Changing a minibinder against a Rummeliibacillus barstar-domain protein

The target is a barstar (barnase inhibitor) domain-containing protein from Rummeliibacillus, and the sequence used may be just one domain of it.

Target sequence: MNTIDFENMEVLFHMTYEKKLFKNLYEHTIESYKNSGNFTALIEGEKCKSLRRFYKEFAKKLEFPSYFNNNWDSLDECLNDLEWLNSKQYVLFFQDFHLLLSKNDKIQKRIFMNLLGSSVKEWREGRNYDSFPTLPSPFHIVIHGNDAVLNELKSNKEINEIHLF

Starting binder, 63 residues: MTEKEKKRKEKLALGVEIYKYYLKYLAPKMTPEQQVEFLRGLRKVLGIKNMRILRILMKEEEK

Folding the sequences together gives this model.
Amino acid sequence: MNTIDFENMEVLFHMTYEKKLFKNLYEHTIESYKNSGNFTALIEGEKCKSLRRFYKEFAKKLEFPSYFNNNWDSLDECLNDLEWLNSKQYVLFFQDFHLLLSKNDKIQKRIFMNLLGSSVKEWREGRNYDSFPTLPSPFHIVIHGNDAVLNELKSNKEINEIHLF
Amino acid sequence: MTEKEKKRKEKLALGVEIYKYYLKYLAPKMTPEQQVEFLRGLRKVLGIKNMRILRILMKEEEK
Repeated sequence: MNTIDFENMEVLFHMTYEKKLFKNLYEHTIESYKNSGNFTALIEGEKCKSLRRFYKEFAKKLEFPSYFNNNWDSLDECLNDLEWLNSKQYVLFFQDFHLLLSKNDKIQKRIFMNLLGSSVKEWREGRNYDSFPTLPSPFHIVIHGNDAVLNELKSNKEINEIHLF
Repeated sequence: MTEKEKKRKEKLALGVEIYKYYLKYLAPKMTPEQQVEFLRGLRKVLGIKNMRILRILMKEEEK
């Protein structure tokens, strides 16, 4: 079984074709992260086929606060905050990524992928602002997907390198 | 109040005015993607994580 170093700050996107490997890695991460001050969550593409269900699932799994407004800007706000999770590193698992937003115009999934890429970059660089500094933090994306998903990831300018496992 | 605190308050006050203008005049003419890009840029320039502080300051002005 391959292991991924989630403290790594260089390669932050990971994809596998193998659902079994994906699930095994998620289960290992859950157990490893018990009482660790680290956060992981599973986003199931099957539950996120529409924008409405996608926002609901994200808000549930990442424990978004009440100011989340079920739109892209609010998601961007929340994904780049995460203060309520009180965590030092993050791993988001996306099962069946090809199903995510599959009932919507392809533009929606592109917006989401751009948002993920920029969020990974923001967490890697940190935000050293006056009132609310955010230290550079590992923020890893683990995807279970197919060739179409891989092609979408490779075509995205915000996503530079993808580790296949 | 320190000079750093004064500059921060002035920056946030400007941010409130920009955000109000955005909500009234820009957002209705923008796509969701354009809205994300604009607000991400505004947050970066202002050095804030989210728009919550601006929304709070806007409510205080309405009193």

The target's site includes an acidic helical stretch with D73, D76, E77, D81 and E83, a second helical stretch from I111 to E122, and loops carrying Y67, Y129 and F132. All structures and binding effects here are computed, not measured. Each candidate changes the binder and is compared with the template, the best design so far.

Candidate 1. What does R43->S, in the binder's second helix, do?

Result: Predicted binding is weaker. R43 forms salt bridges with target D73 and D76 and rests against E77. Serine is short and neutral, so it probably cannot replace these links, and the candidate has no reliable pose.

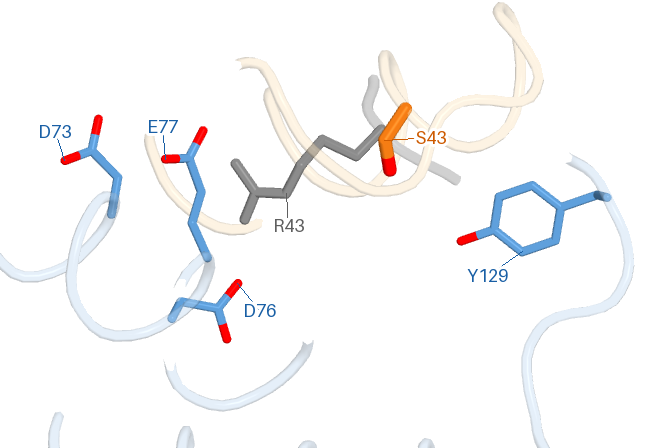
R43->S near target D73, D76 and E77, with the old side chain gray, the new one orange and target residues blue. Each close-up shows one of several predicted models, with close polar atoms joined by dashes; the text counts only contacts that most of the models share.

Candidate 2. How does R40->F, one turn earlier, fare?

Result: Predicted binding is much weaker. R40 pairs with target D76 and hydrogen-bonds to S118. A phenyl ring offers neither charge nor a hydrogen-bond donor, which likely explains why no trustworthy complex emerges.

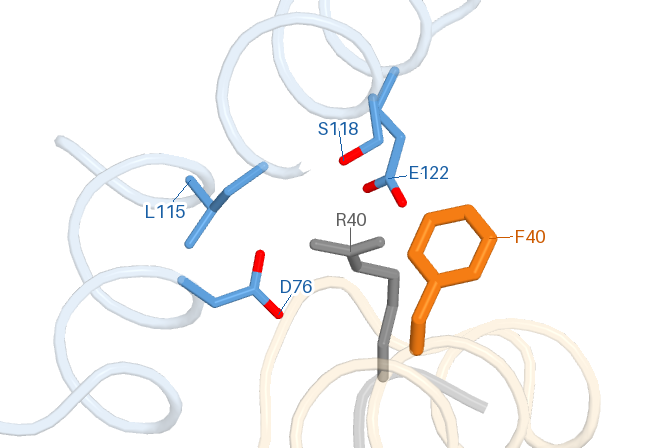
R40->F beside target D76, L115, S118 and E122.

Candidate 3. What follows from reversing a charge in the second helix with E33->K?

Result: The change weakens predicted binding. E33 makes a salt bridge with target R110 and lies against I111. Lysine would put like charges together, a plausible cause, though the pose is too uncertain to confirm it.

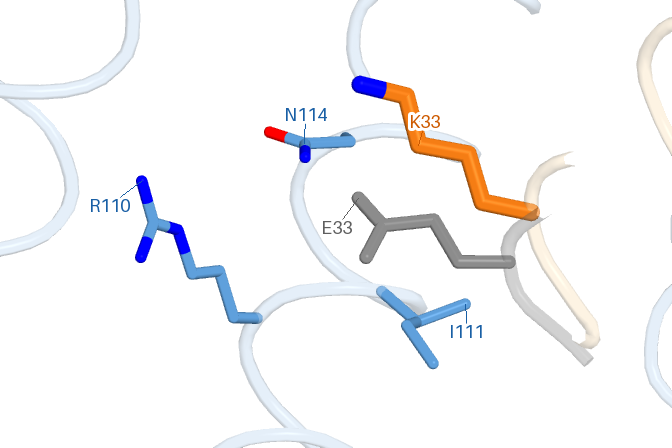
E33->K with target R110, I111 and N114.

Candidate 4. What is the effect of V36->K in the same helix?

Result: Predicted binding is far weaker, with no dependable pose. V36 nestles against target W72, D73 and D76. Although the acids might seem to invite lysine, the space probably suits only a compact side chain.

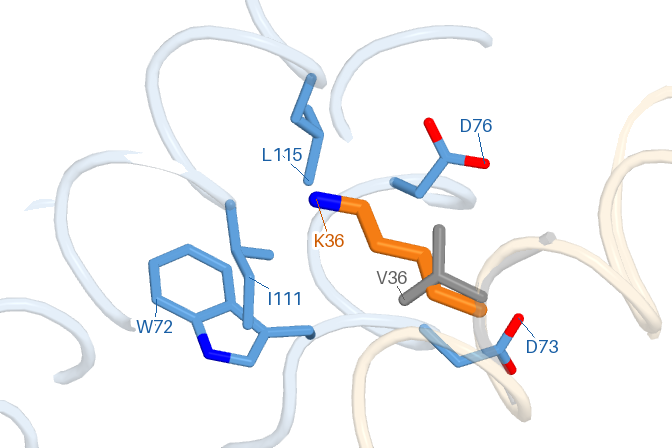
V36->K, overlaid on the template's pose, with target W72, D73 and D76.

Candidate 5. How does V16->I, in the first helix, compare?

Result: Predicted binding is about the same. Neither side chain keeps steady contact with the target. Binder R8 loses its hydrogen bond to target S131, suggesting that this bond matters little. The template keeps valine.

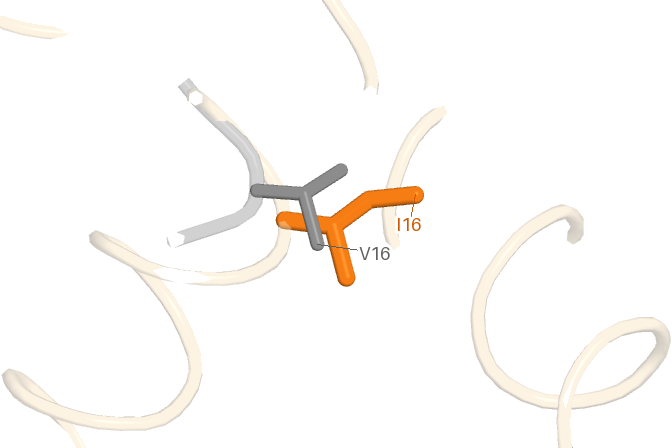
V16->I, with no target residue close enough to draw.

Candidate 6. What happens with R55->P in the third helix?

Result: Much weaker binding is predicted, and the binder cannot be placed reliably. R55 forms a salt bridge with target E77. Proline removes the charge and also tends to break helices, so either effect could be responsible.

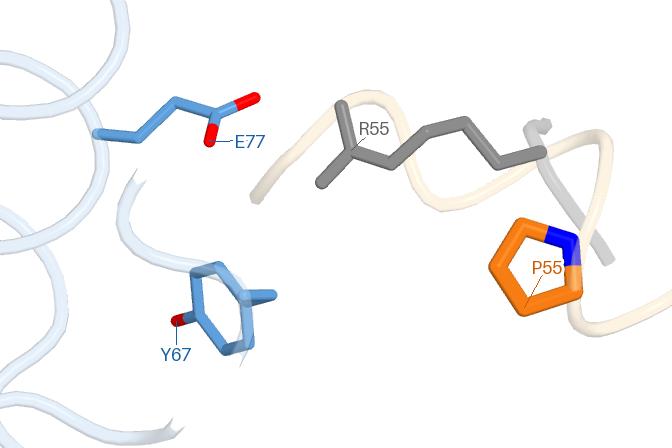
R55->P, overlaid on the template's pose, with target Y67 and E77.

Candidate 7. What does E33->M do in the second helix?

Result: Predicted binding is stronger, and this becomes the template. The salt bridge to target R110 is gone, but methionine lies across I111, N114 and L115. A flexible, nonpolar chain seems to suit this partly hydrophobic patch better than either charge tried.

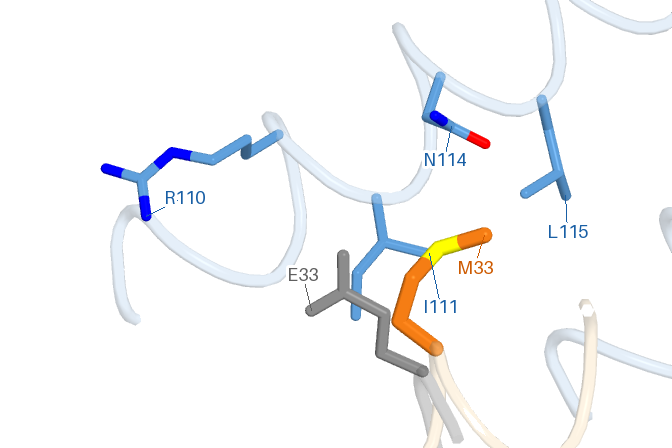
E33->M with target R110, I111, N114 and L115.

Candidate 8. On this template, how does R40->A fare?

Result: Predicted binding is far weaker, without a credible pose. R40 here packs against and pairs with target D76, and hydrogen-bonds to N114 and S118. Since both small alanine and bulky phenylalanine do poorly, the missing polar head is a likelier cause than size.

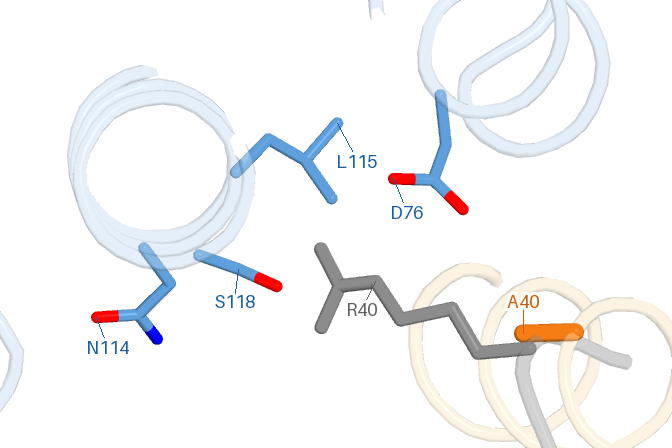
R40->A beside target D76, N114, L115 and S118.

Candidate 9. What about R43->F in the second helix?

Result: Binding is predicted to be much weaker, and the pose is unresolved. R43 still bridges to target D73 and D76 and touches E77. Phenylalanine supplies bulk that serine lacks, but presumably leaves these acids without a partner.

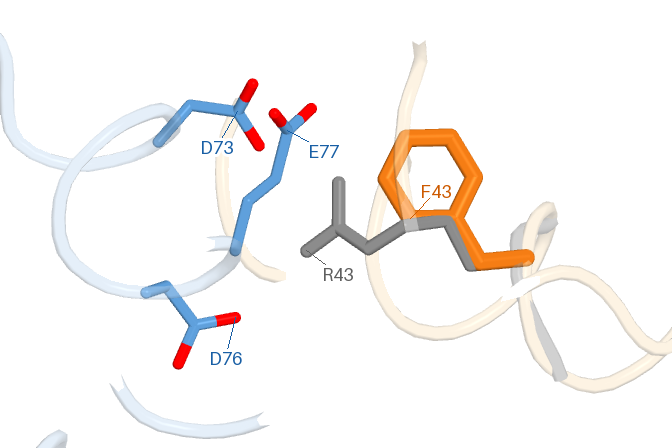
R43->F, overlaid on the template's pose, with target D73, D76 and E77.

Candidate 10. What comes of K49->I in the third helix?

Result: The candidate has much weaker predicted binding and no settled pose. In the template, K49 pairs with target E83 and leans on Y129. Branched, nonpolar isoleucine cannot make that pair and may fit poorly among the polar groups nearby.

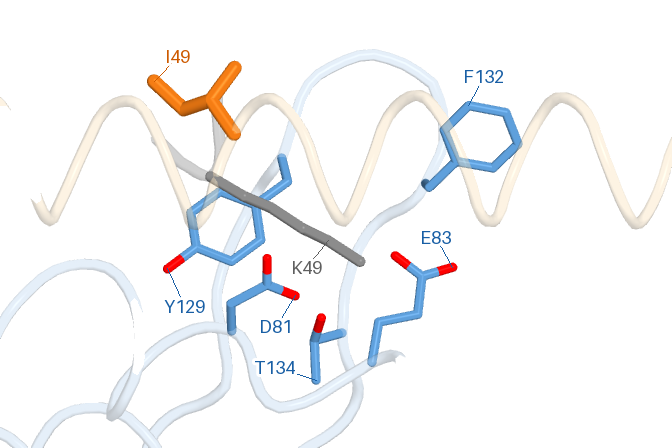
K49->I, overlaid on the template's pose, with target D81, E83 and Y129.

Candidate 11. How does K49->D compare with the template?

Result: Predicted binding is weaker. Aspartate keeps contact with target Y129 but pairs with R127 instead of E83, and the binder shifts. Binder Y22 gains a hydrogen bond to target D73, V36 reaches L115, and R43 pairs with E122. Meanwhile binder R40 stops packing on target D76, M51 loses its backbone hydrogen bond to E77, and R52 leaves Y67. The new partners apparently do not repay the losses.

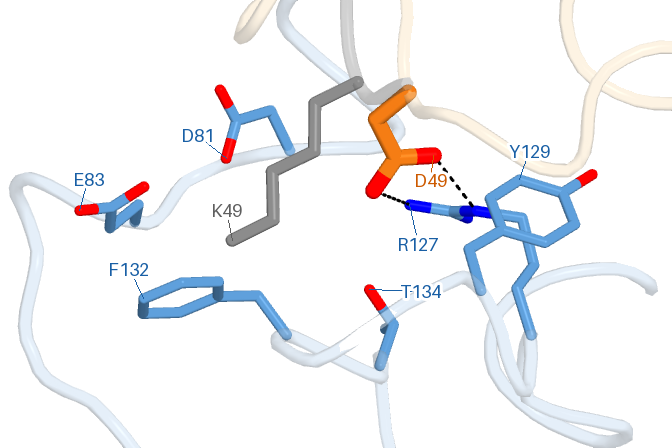
K49->D with target E83, R127 and Y129.

Candidate 12. What does L39->H do in the second helix?

Result: Predicted binding is essentially unchanged. Histidine rests against target D73 as leucine does, and its polar ring finds no new partner. The change is not kept.

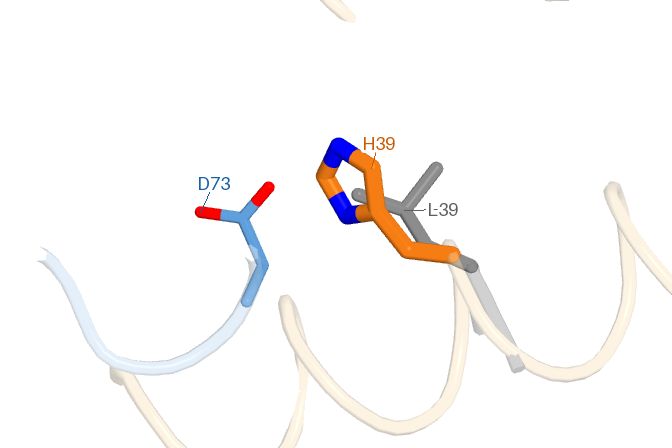
L39->H next to target D73.

Candidate 13. And what about L39->F?

Result: Predicted binding again holds level. Phenylalanine also touches only target D73, so this position appears to accept varied side chains without rewarding them. Leucine stays.

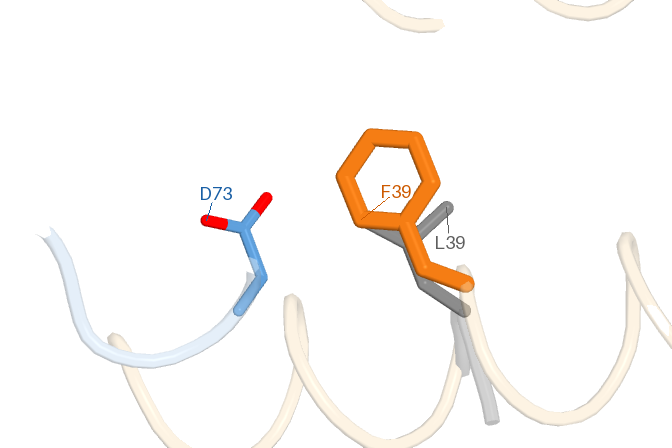
L39->F next to target D73.

Candidate 14. What is the effect of M33->H in the second helix?

Result: Predicted binding becomes far weaker, with no convincing pose. Methionine covers target I111, N114 and L115. Histidine is stiffer and more polar, and probably cannot mold itself to that surface.

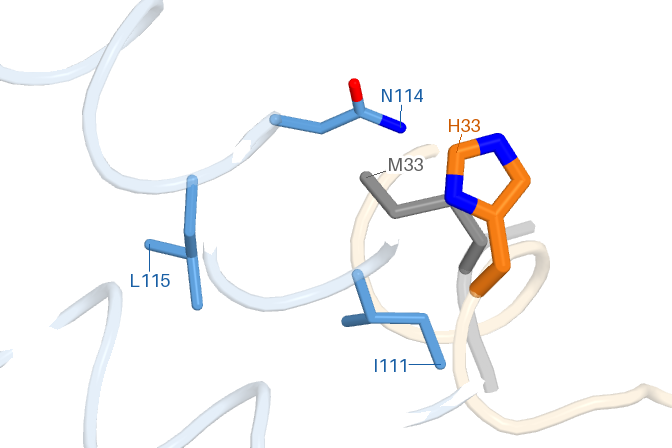
M33->H with target I111, N114 and L115.

Candidate 15. How does I48->F, in the third helix, fare?

Result: Predicted binding is much stronger, and this becomes the template. Isoleucine only grazes target Y129, whereas phenylalanine packs against N80, D81, R127 and Y129. The broad ring likely fills space that isoleucine leaves open.

The binder also shifts. Its K4 meets target F132, K11 meets D130, and R43 pairs with E122. In exchange, binder M33 leaves target I111, K49 loses its salt bridge to E83, and N50 leaves E77. The gain may therefore reflect the new seating as well as the ring itself.

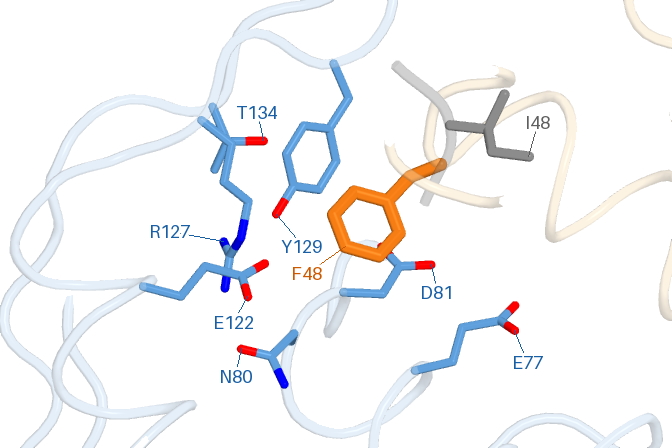
I48->F with target N80, D81, R127 and Y129.

Candidate 16. What follows from V36->L in the second helix?

Result: Weaker binding is predicted. Leucine keeps valine's contacts with target D73 and D76 but loses W72, and binder R52 no longer rests on target D81. Together with the lysine result, this suggests a snug site that disfavors longer side chains.

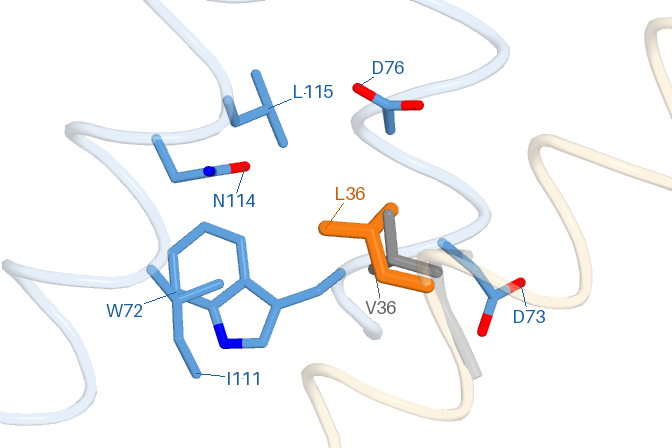
V36->L with target W72, D73 and D76.

Candidate 17. What does R43->N do on this template?

Result: Predicted binding is much weaker, and no pose can be trusted. R43 now bridges to target D76 and E122 and lies against Y129. Asparagine is polar, but like serine and phenylalanine it lacks the long, positively charged arm that these acids seem to need.

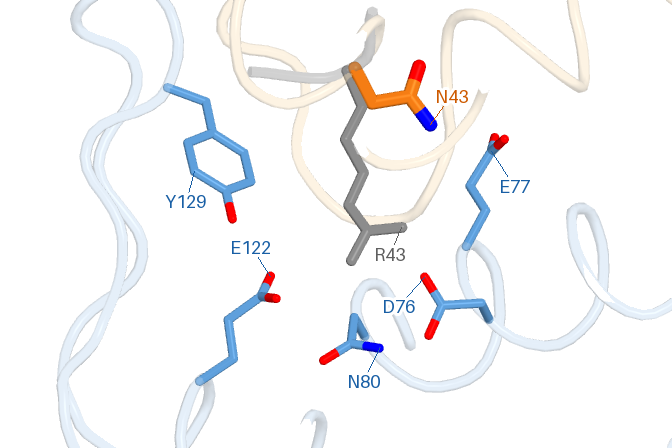
R43->N, overlaid on the template's pose, with target D76, E122 and Y129.

The best design overall is candidate 15, carrying E33->M/I48->F. Its predicted binding is much stronger than that of the starting binder, and its interface is modelled with confidence.

Final sequence: MTEKEKKRKEKLALGVEIYKYYLKYLAPKMTPMQQVEFLRGLRKVLGFKNMRILRILMKEEEK

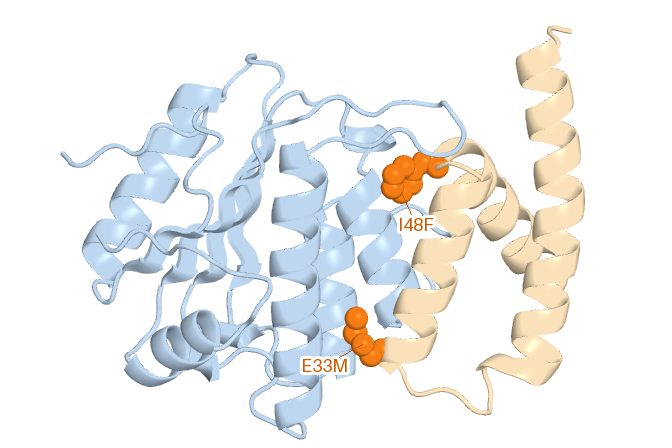
The whole final complex, with the target pale blue, the binder pale orange and the side chains that differ from the start as orange spheres.

The predictions favor a binder that meets this target's acids with long, positive side chains. Binder R40 holds target D76 and S118, while R43 spans D76 and E122, and every replacement tried at either position weakens predicted binding. Binder R55 pairs with target D73 and E77, though only proline was tried there. Binder R52 and K11 pair with target D81 and D130 respectively, but their importance is untested.

Among the nonpolar positions, the predictions favor an aromatic ring at binder position 48, against target Y129 and R127, and a compact valine at 36, against W72. Methionine at 33 and lysine at 49 are the best residues tried there, although neither is among the final pose's contacts, so their value may depend on how the binder sits. Positions 16 and 39 tolerate the changes tried.

The changes to avoid, by these predictions, are neutral residues at binder positions 40 and 43, longer side chains at 36, lysine or histidine at 33, isoleucine or aspartate at 49, and proline at 55.